# A minibinder on the strands of a Nonomuraea S24 family peptidase

The surface covered by the binder consisted of β-strands and an adjoining loop, where aliphatic and aromatic side chains lay beside exposed arginines. It belonged to an S24 family peptidase from Nonomuraea, possibly a single domain of that protein, and the binder was a helical minibinder of 91 residues.

Target sequence: MRVRVEGDSMRPALVPGDWLLVRRGAAVRPGDLVVARLPGDPDQLIVKRAQWHGEEGWWLESDNQRAGGRRDSWDFGPVDEIVGRVVLRYWPLLRRR

Starting binder sequence: QSRYKKRLQELKEKWLKELKKQAQKFFSPEEQKIVIRYFLDMFRQMERILEEADDDDEELLEVLLEVLEFFFKRLLDALKNNPARFLKELQ

Here is the predicted structure of the unmutated complex.
């Protein structure tokens, strides 16, 4: 699936306007960028970093903790279902970070 | 099995030829190498994604072809609209 980044929660790794290729159902490891459904609003997709997996699911965090509206596991706890893993940022042009 | 891999290679060769033609209009030979390497690095990343996918992941394979078309169109547009800025962003 293709996803366009919105908001500042994943800076500096991802910025608004970034285009991502997401592999649905891919295996997830600690440190991976993932797409999940927002708990309480499952039609809304969120992009977060998978930090660790426990018995109740993945602990997901925003990379930019200074951004308002975190919408990560600090707000809603661990998530048991991951939509997919980000495997490529293909647009805009190359950024080193 | 390798049907998408062959199609990916065909698109790589087609678009590389067009990229070289357009880059030649705006850039020195050394600058052309920077642009071509950027394009080839993107294809290499996509080839690695295909190598990790099983043959049954047709959705991923189809999306990779769409991503390549999107990427190439945007790359050419960026090159044509502002060649100096385009090159600066690659460096």
């Amino acid at each position: 699936m293709r996803v366009r980044v919105e908001g500042d929660s994943m800076r500096p790794a991802l910025v608004p306007g970034d285009w991502l290729l997401v592999r649905r159902g891919a295996a997830v490891r600690p440190g991976d960028l993932v797409v999940a459904r927002l708990p309480g609003d499952p039609d809304q997709l969120i992009v977060k970093r998978a930090q660790w997996h426990g018995e109740e699911g993945w602990w997901l965090e925003s990379d930019n903790q200074r951004a308002g509206g975190r919408r990560d596991s600090w707000d809603f706890g661990p998530v048991d279902e991951i939509v997919g893993r980000v495997v490529l940022r293909y647009w805009p042009l190359l950024r080193r970070r | 099995q390798s049907r998408y891999k062959k199609r990916l290679q065909e698109l790589k060769e087609k678009w590389l030829k067009e990229l070289k033609k357009q880059a030649q209009k705006f850039f020195s030979p050394e600058e052309q190498k920077i642009v071509i390497r950027y394009f080839l690095d993107m294809f290499r990343q996509m080839e690695r994604i295909l190598e990790e996918a099983d043959d049954d992941d047709e959705e991923l394979l189809e999306v990779l072809l769409e991503v390549l078309e999107f990427f190439f169109k945007r790359l050419l547009d960026a090159l044509k609209n502002n060649p100096a800025r385009f090159l600066k962003e690659l460096q």

At the outset, binder helix 2 lay against target Val87, Leu88, Tyr90, Leu93 and Leu94. Helix 3 covered target Arg2, Trp19, Leu21, Arg23, Arg24, Tyr90 and Trp91, while helix 4 reached target Leu93.

All structures and outcomes described here were computed rather than measured. Each variant carried one or more replacements in the binder and was compared with the template, the best design up to that point.

## The central strands and their margins

Changing methionine 42 to leucine made the modelled interface deteriorate, and the template was kept. The methionine, in helix 2, had rested on target Leu88 and Tyr90, whereas the variant could not be placed reliably on the target. The branched leucine may have lacked the reach and flexibility to fit there.

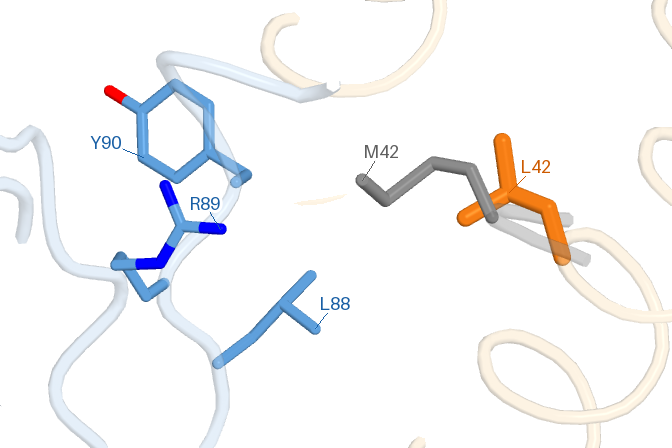
Methionine 42 to leucine near target Leu88, Arg89 and Tyr90, with the old side chain in gray, the new one in orange and target residues in blue. Throughout, dashed lines are the polar contacts of just the one model drawn; the text follows the consensus of the predictions, so the two can differ.

The replacement of valine 63 to serine came out ahead in the prediction and became the template. In helix 3, the valine had lain against target Arg2 and Leu21, while the serine only grazed target Met1 and Leu21. Binder Val67 gained contact with target Leu21 and binder Asp54 formed a salt bridge with target Arg23, although binder Tyr38 lost its hydrogen bond to the backbone of target Leu94. A smaller side chain perhaps let the helix settle differently.

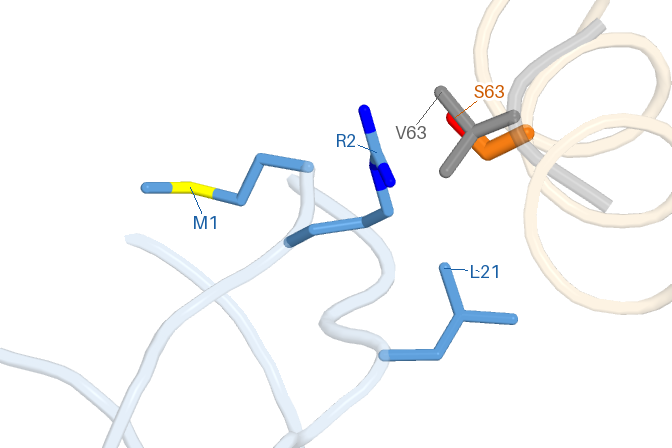
Valine 63 to serine beside target Met1, Arg2 and Leu21.

With phenylalanine 70 to histidine, the modelled interface improved, and the replacement was carried forward. The phenylalanine had sat among target Trp19, Tyr90 and Trp91. Histidine stayed against Trp19 and Tyr90 and added hydrogen bonds to target Arg2 and Tyr90, suggesting that a polar ring suited this partly polar site. Binder Ser63 also gained a hydrogen bond to the backbone of target Met1, while salt bridges from binder Asp54 and Glu66 to target Arg23 and Arg2, respectively, were lost.

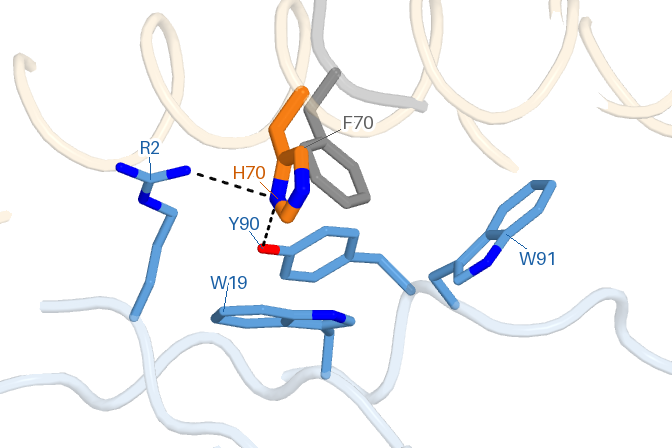
Phenylalanine 70 to histidine among target Arg2, Trp19, Tyr90 and Trp91.

## The loop around target Leu93

Tyrosine 38 to alanine left the prediction essentially unchanged and was not retained. This helix 2 tyrosine had covered target Leu93 and Leu94, but alanine reached only Leu93. Binder Phe71 gained contact with that leucine as binder Phe86 lost it, and binder Met46 left target Leu88. The tyrosine ring thus appeared dispensable.

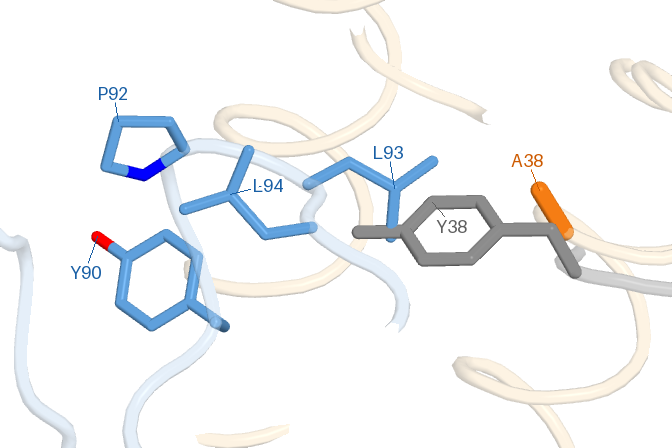
Tyrosine 38 to alanine near target Tyr90, Pro92, Leu93 and Leu94.

## The patch around target Leu21, Arg23 and Leu88

The variant with leucine 60 to arginine fell far behind in the prediction and was discarded. The leucine, early in helix 3, had leaned on target Leu21 and Arg23. Arginine instead brought a positive charge close to Arg23, which lost its salt bridge with binder Asp57, and binder Leu64 parted from target Leu21. Repulsion and lost hydrophobic cover probably outweighed the new contacts formed elsewhere.

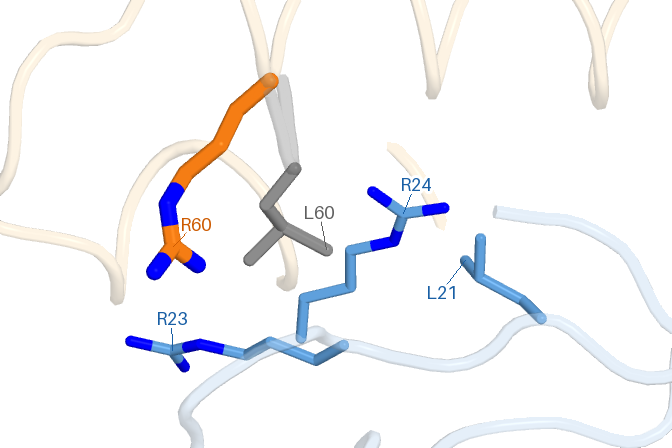
Leucine 60 to arginine beside target Leu21, Arg23 and Arg24.

When methionine 46 to isoleucine was combined with isoleucine 49 to phenylalanine, the modelled interface deteriorated sharply, so neither was kept. The new Ile46 scarcely reached target Leu88, on which the methionine had rested, while Phe49 added target Leu21 to the old contacts with Val87 and Leu88. Binder Met42 also left target Leu88, and binder His70 lost its hydrogen bond to target Arg2. The pair may have disturbed the seating of helix 2, but their effects could not be separated.

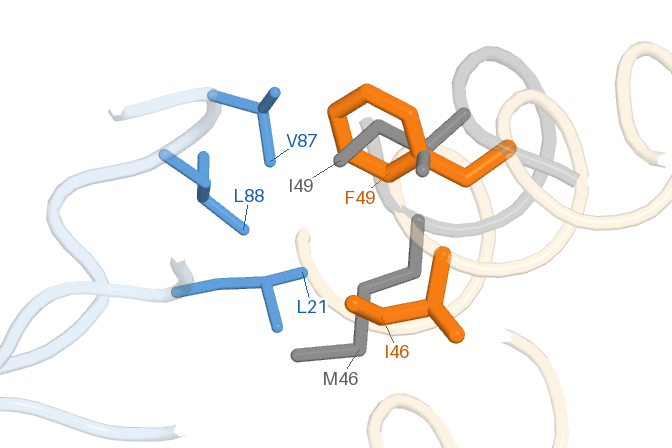
Methionine 46 to isoleucine and isoleucine 49 to phenylalanine against target Leu21, Val87 and Leu88.

Glutamine 45 to arginine finished level with the template in the prediction and was not adopted. Both side chains lay against target Leu88 from helix 2, presumably through their aliphatic portions, so the polar tip seemed to matter little.

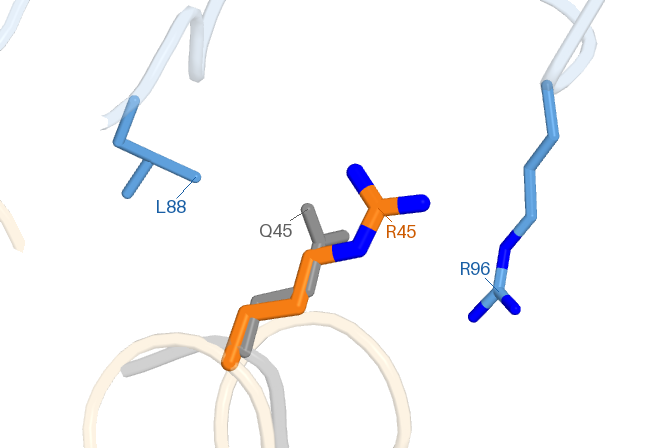
Glutamine 45 to arginine near target Leu88 and Arg96.

Together, leucine 60 to phenylalanine and valine 67 to alanine improved the modelled interface, and both entered the template. Phe60 kept the leucine's contacts with target Leu21 and Arg23 and extended to Val22 and Val87. Ala67 gave up target Leu21 but stayed against Arg2 and Tyr90. Binder Glu66 regained its salt bridge with target Arg2, although binder Met42 and Gln45 left target Leu88 and binder Glu59 left target Arg24. A broad ring at one site and less bulk two turns along may have complemented each other, but neither was tested alone.

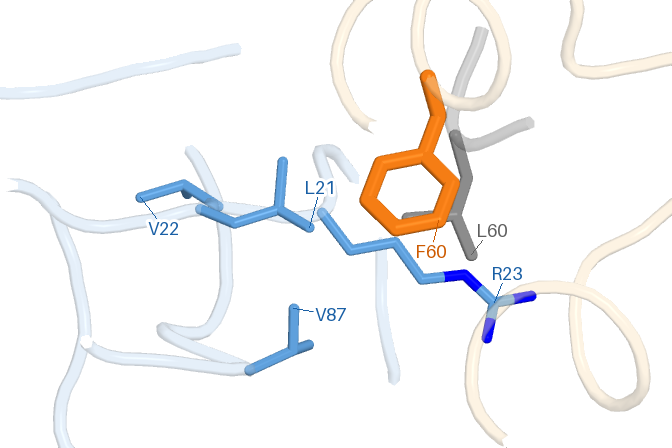
Leucine 60 to phenylalanine against target Leu21, Val22, Arg23 and Val87.

Pairing leucine 64 to aspartate with arginine 74 to tyrosine put the variant well behind in the prediction, and the template stood. Binder Leu64 had contacted target Leu21 and binder Arg74 had contacted target Trp91, but the variant yielded no dependable bound arrangement. A carboxylate against a leucine would be expected to be costly, though the tyrosine may also have contributed.

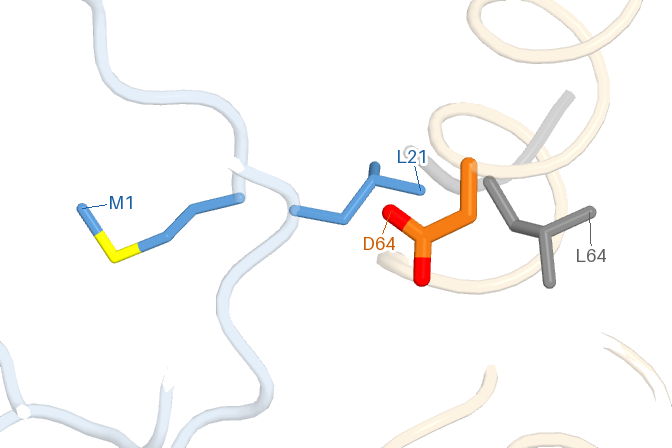
Leucine 64 to aspartate near target Met1 and Leu21.

## The periphery

Asparagine 81 to glycine had no appreciable effect on the modelled interface and was not kept. Neither residue, at this position late in helix 3, made a persistent contact with the target.

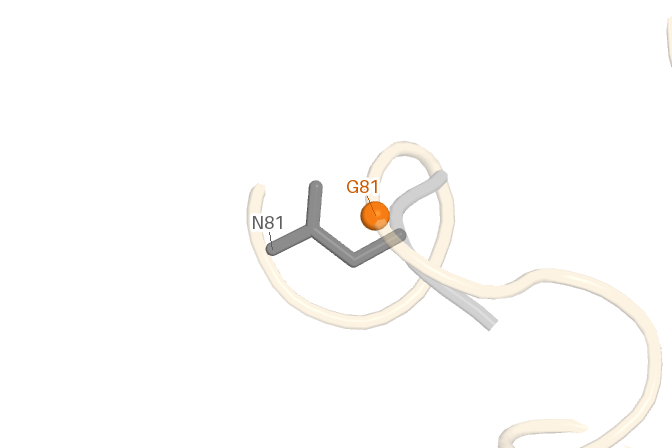
Asparagine 81 to glycine, with no target residue close enough to be drawn.

The prediction held steady with aspartate 54 to glutamate, leaving the template as it was. Both acidic side chains only brushed target Arg23 from a binder loop, so the extra length apparently secured no firmer pairing.

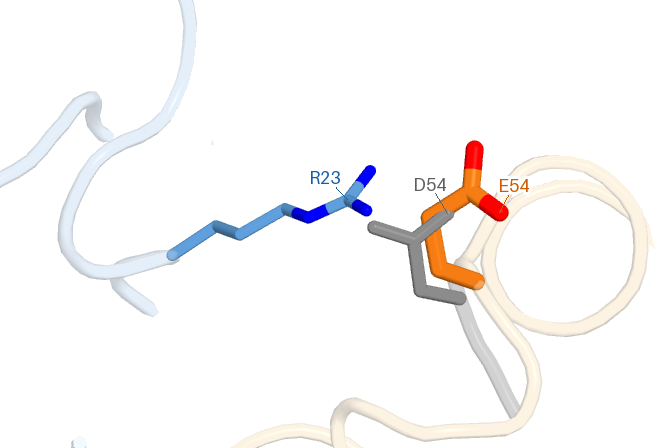
Aspartate 54 to glutamate near target Arg23.

## Helix 3 against target Arg2, Tyr90 and Trp91

After alanine 67 to tyrosine and leucine 75 to phenylalanine, the modelled interface deteriorated greatly, and both were dropped. The alanine had fitted against target Arg2 and Tyr90, and the leucine against target Trp91. With the larger rings, the binder's position became uncertain. Crowding was a plausible cause at either site.

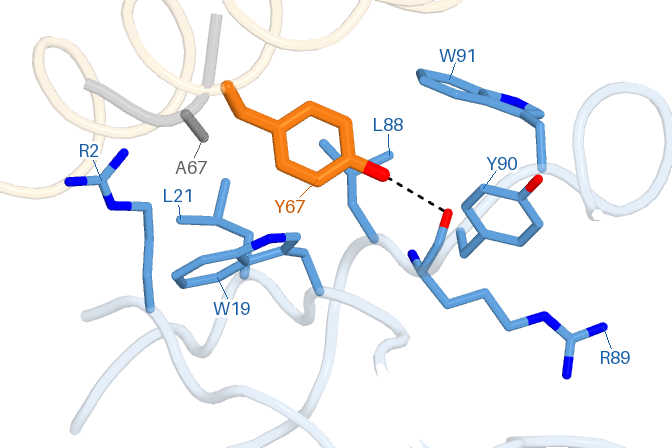
Alanine 67 to tyrosine among target Arg2, Trp19, Leu21, Leu88, Arg89, Tyr90 and Trp91.

Serine 63 to glutamate with alanine 67 to phenylalanine came out far behind in the prediction and was set aside. The serine had touched target Met1 and hydrogen-bonded to its backbone, while the alanine had met target Arg2 and Tyr90. No trustworthy complex emerged for this variant. Both unfavorable variants with a ring at position 67 pointed to limited room there, although each carried another replacement.

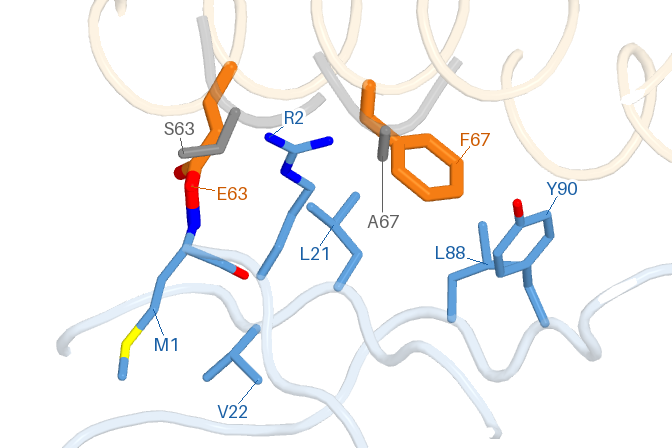
Serine 63 to glutamate and alanine 67 to phenylalanine near target Met1, Arg2, Leu21, Val22, Leu88 and Tyr90.

Leucine 68 to phenylalanine, made with alanine 78 to glutamate, moved ahead in the prediction and gave a new template. Position 68 had no lasting target contact with either side chain, and Glu78 lay against target Trp91 as the alanine had. In helix 2, binder Gln45 returned to target Leu88 and binder Met46 reached target Tyr90. The effect may have been indirect, since contacts at the replaced positions did not explain it.

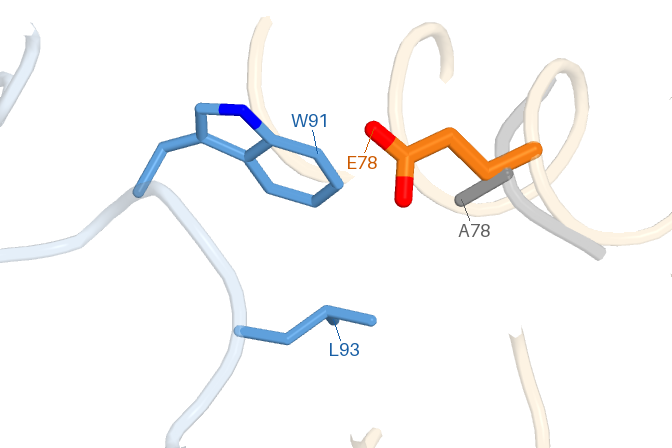
Alanine 78 to glutamate beside target Trp91 and Leu93.

The modelled interface improved with arginine 74 to glycine, which was retained. The arginine had lain on target Trp91, which the glycine hardly touched, but binder His70 now reached that tryptophan. Binder Asp57 lost its salt bridge with target Arg23, and binder Ala67 left target Arg2. Removing a long side chain may have given the tryptophan room to meet the histidine.

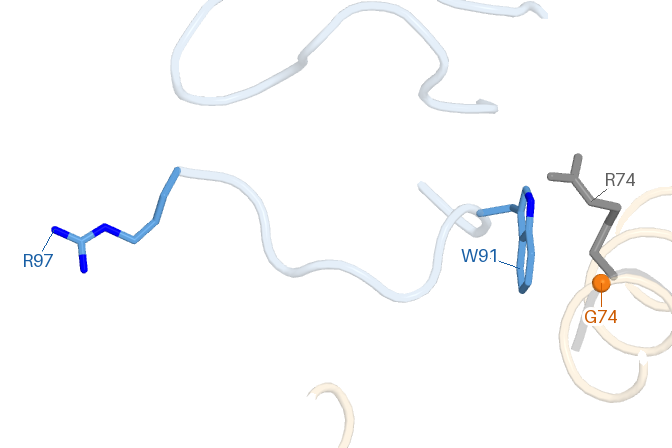
Arginine 74 to glycine near target Trp91 and Arg97.

## Binder surfaces away from the target

Proline 29 to glutamate neither helped nor harmed the modelled interface and was not carried forward. This position in helix 2 did not consistently touch the target with either residue.

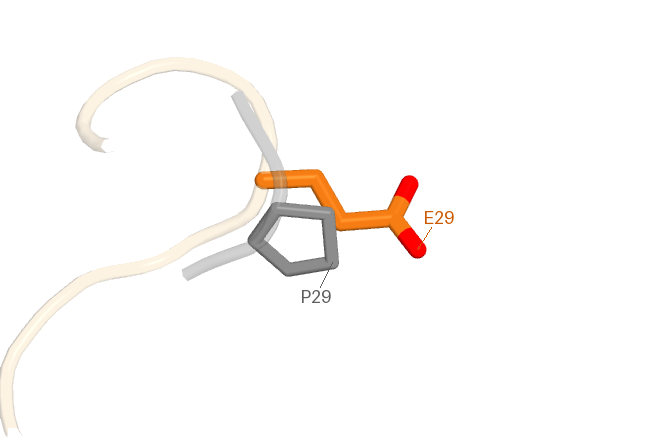
Proline 29 to glutamate, with no target residue close enough to be drawn.

Glutamate 10 to aspartate with lysine 17 to alanine gave much the same prediction as the template, which was kept. Both positions lay in helix 1 and lacked stable target contacts before and after.

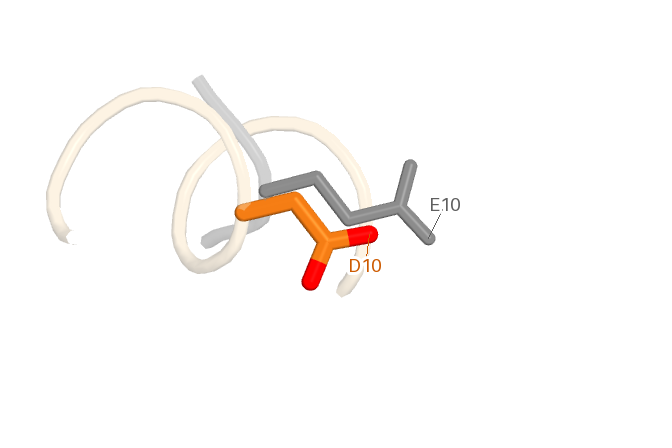
Glutamate 10 to aspartate, with no target residue close enough to be drawn.

## The interface as a whole

The best design carried Phe60, Ser63, Ala67, Phe68, His70, Gly74 and Glu78, all in helix 3. It came out far ahead of the starting binder in the prediction, with a confidently modelled interface.

Best binder sequence: QSRYKKRLQELKEKWLKELKKQAQKFFSPEEQKIVIRYFLDMFRQMERILEEADDDDEEFLESLLEAFEHFFKGLLDELKNNPARFLKELQ

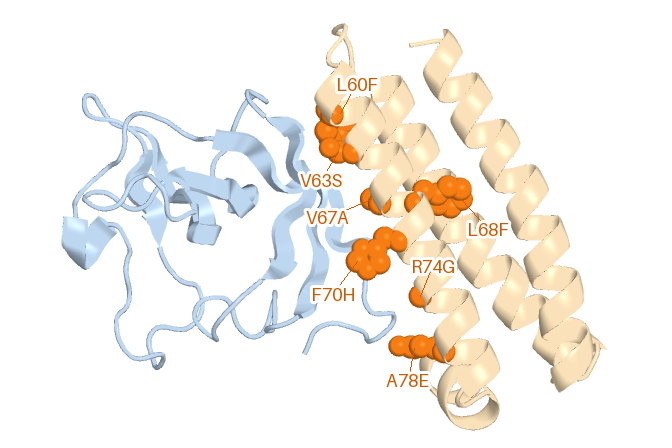
The whole final complex, with the target in pale blue, the binder in pale orange and side chains that differ from the start as orange spheres.

The predictions favored hydrophobic cover over the target's strands. Binder Phe60 spanned target Leu21, Val22, Arg23 and Val87, supported by binder Leu64 on Leu21. Binder Met42, Met46 and Ile49 were best left in place over target Val87, Leu88 and Tyr90. Binder Phe71 and Glu78 met target Trp91, and binder Phe86 and Leu90 met target Leu93.

Along helix 3, the predictions favored small residues at positions 63 and 74 and, alongside Phe60, at 67. Polar groups were favored where they found partners: binder Ser63 with the backbone of target Met1, binder His70 with target Arg2 and Tyr90, and binder Glu66 and Asp54 with target Arg2 and Arg23, respectively.

The predictions disfavored a positive charge at binder position 60 and leucine at 42. On evidence from paired replacements only, they also argued against aspartate at 64, aromatic rings at 67, and isoleucine at 46 combined with phenylalanine at 49.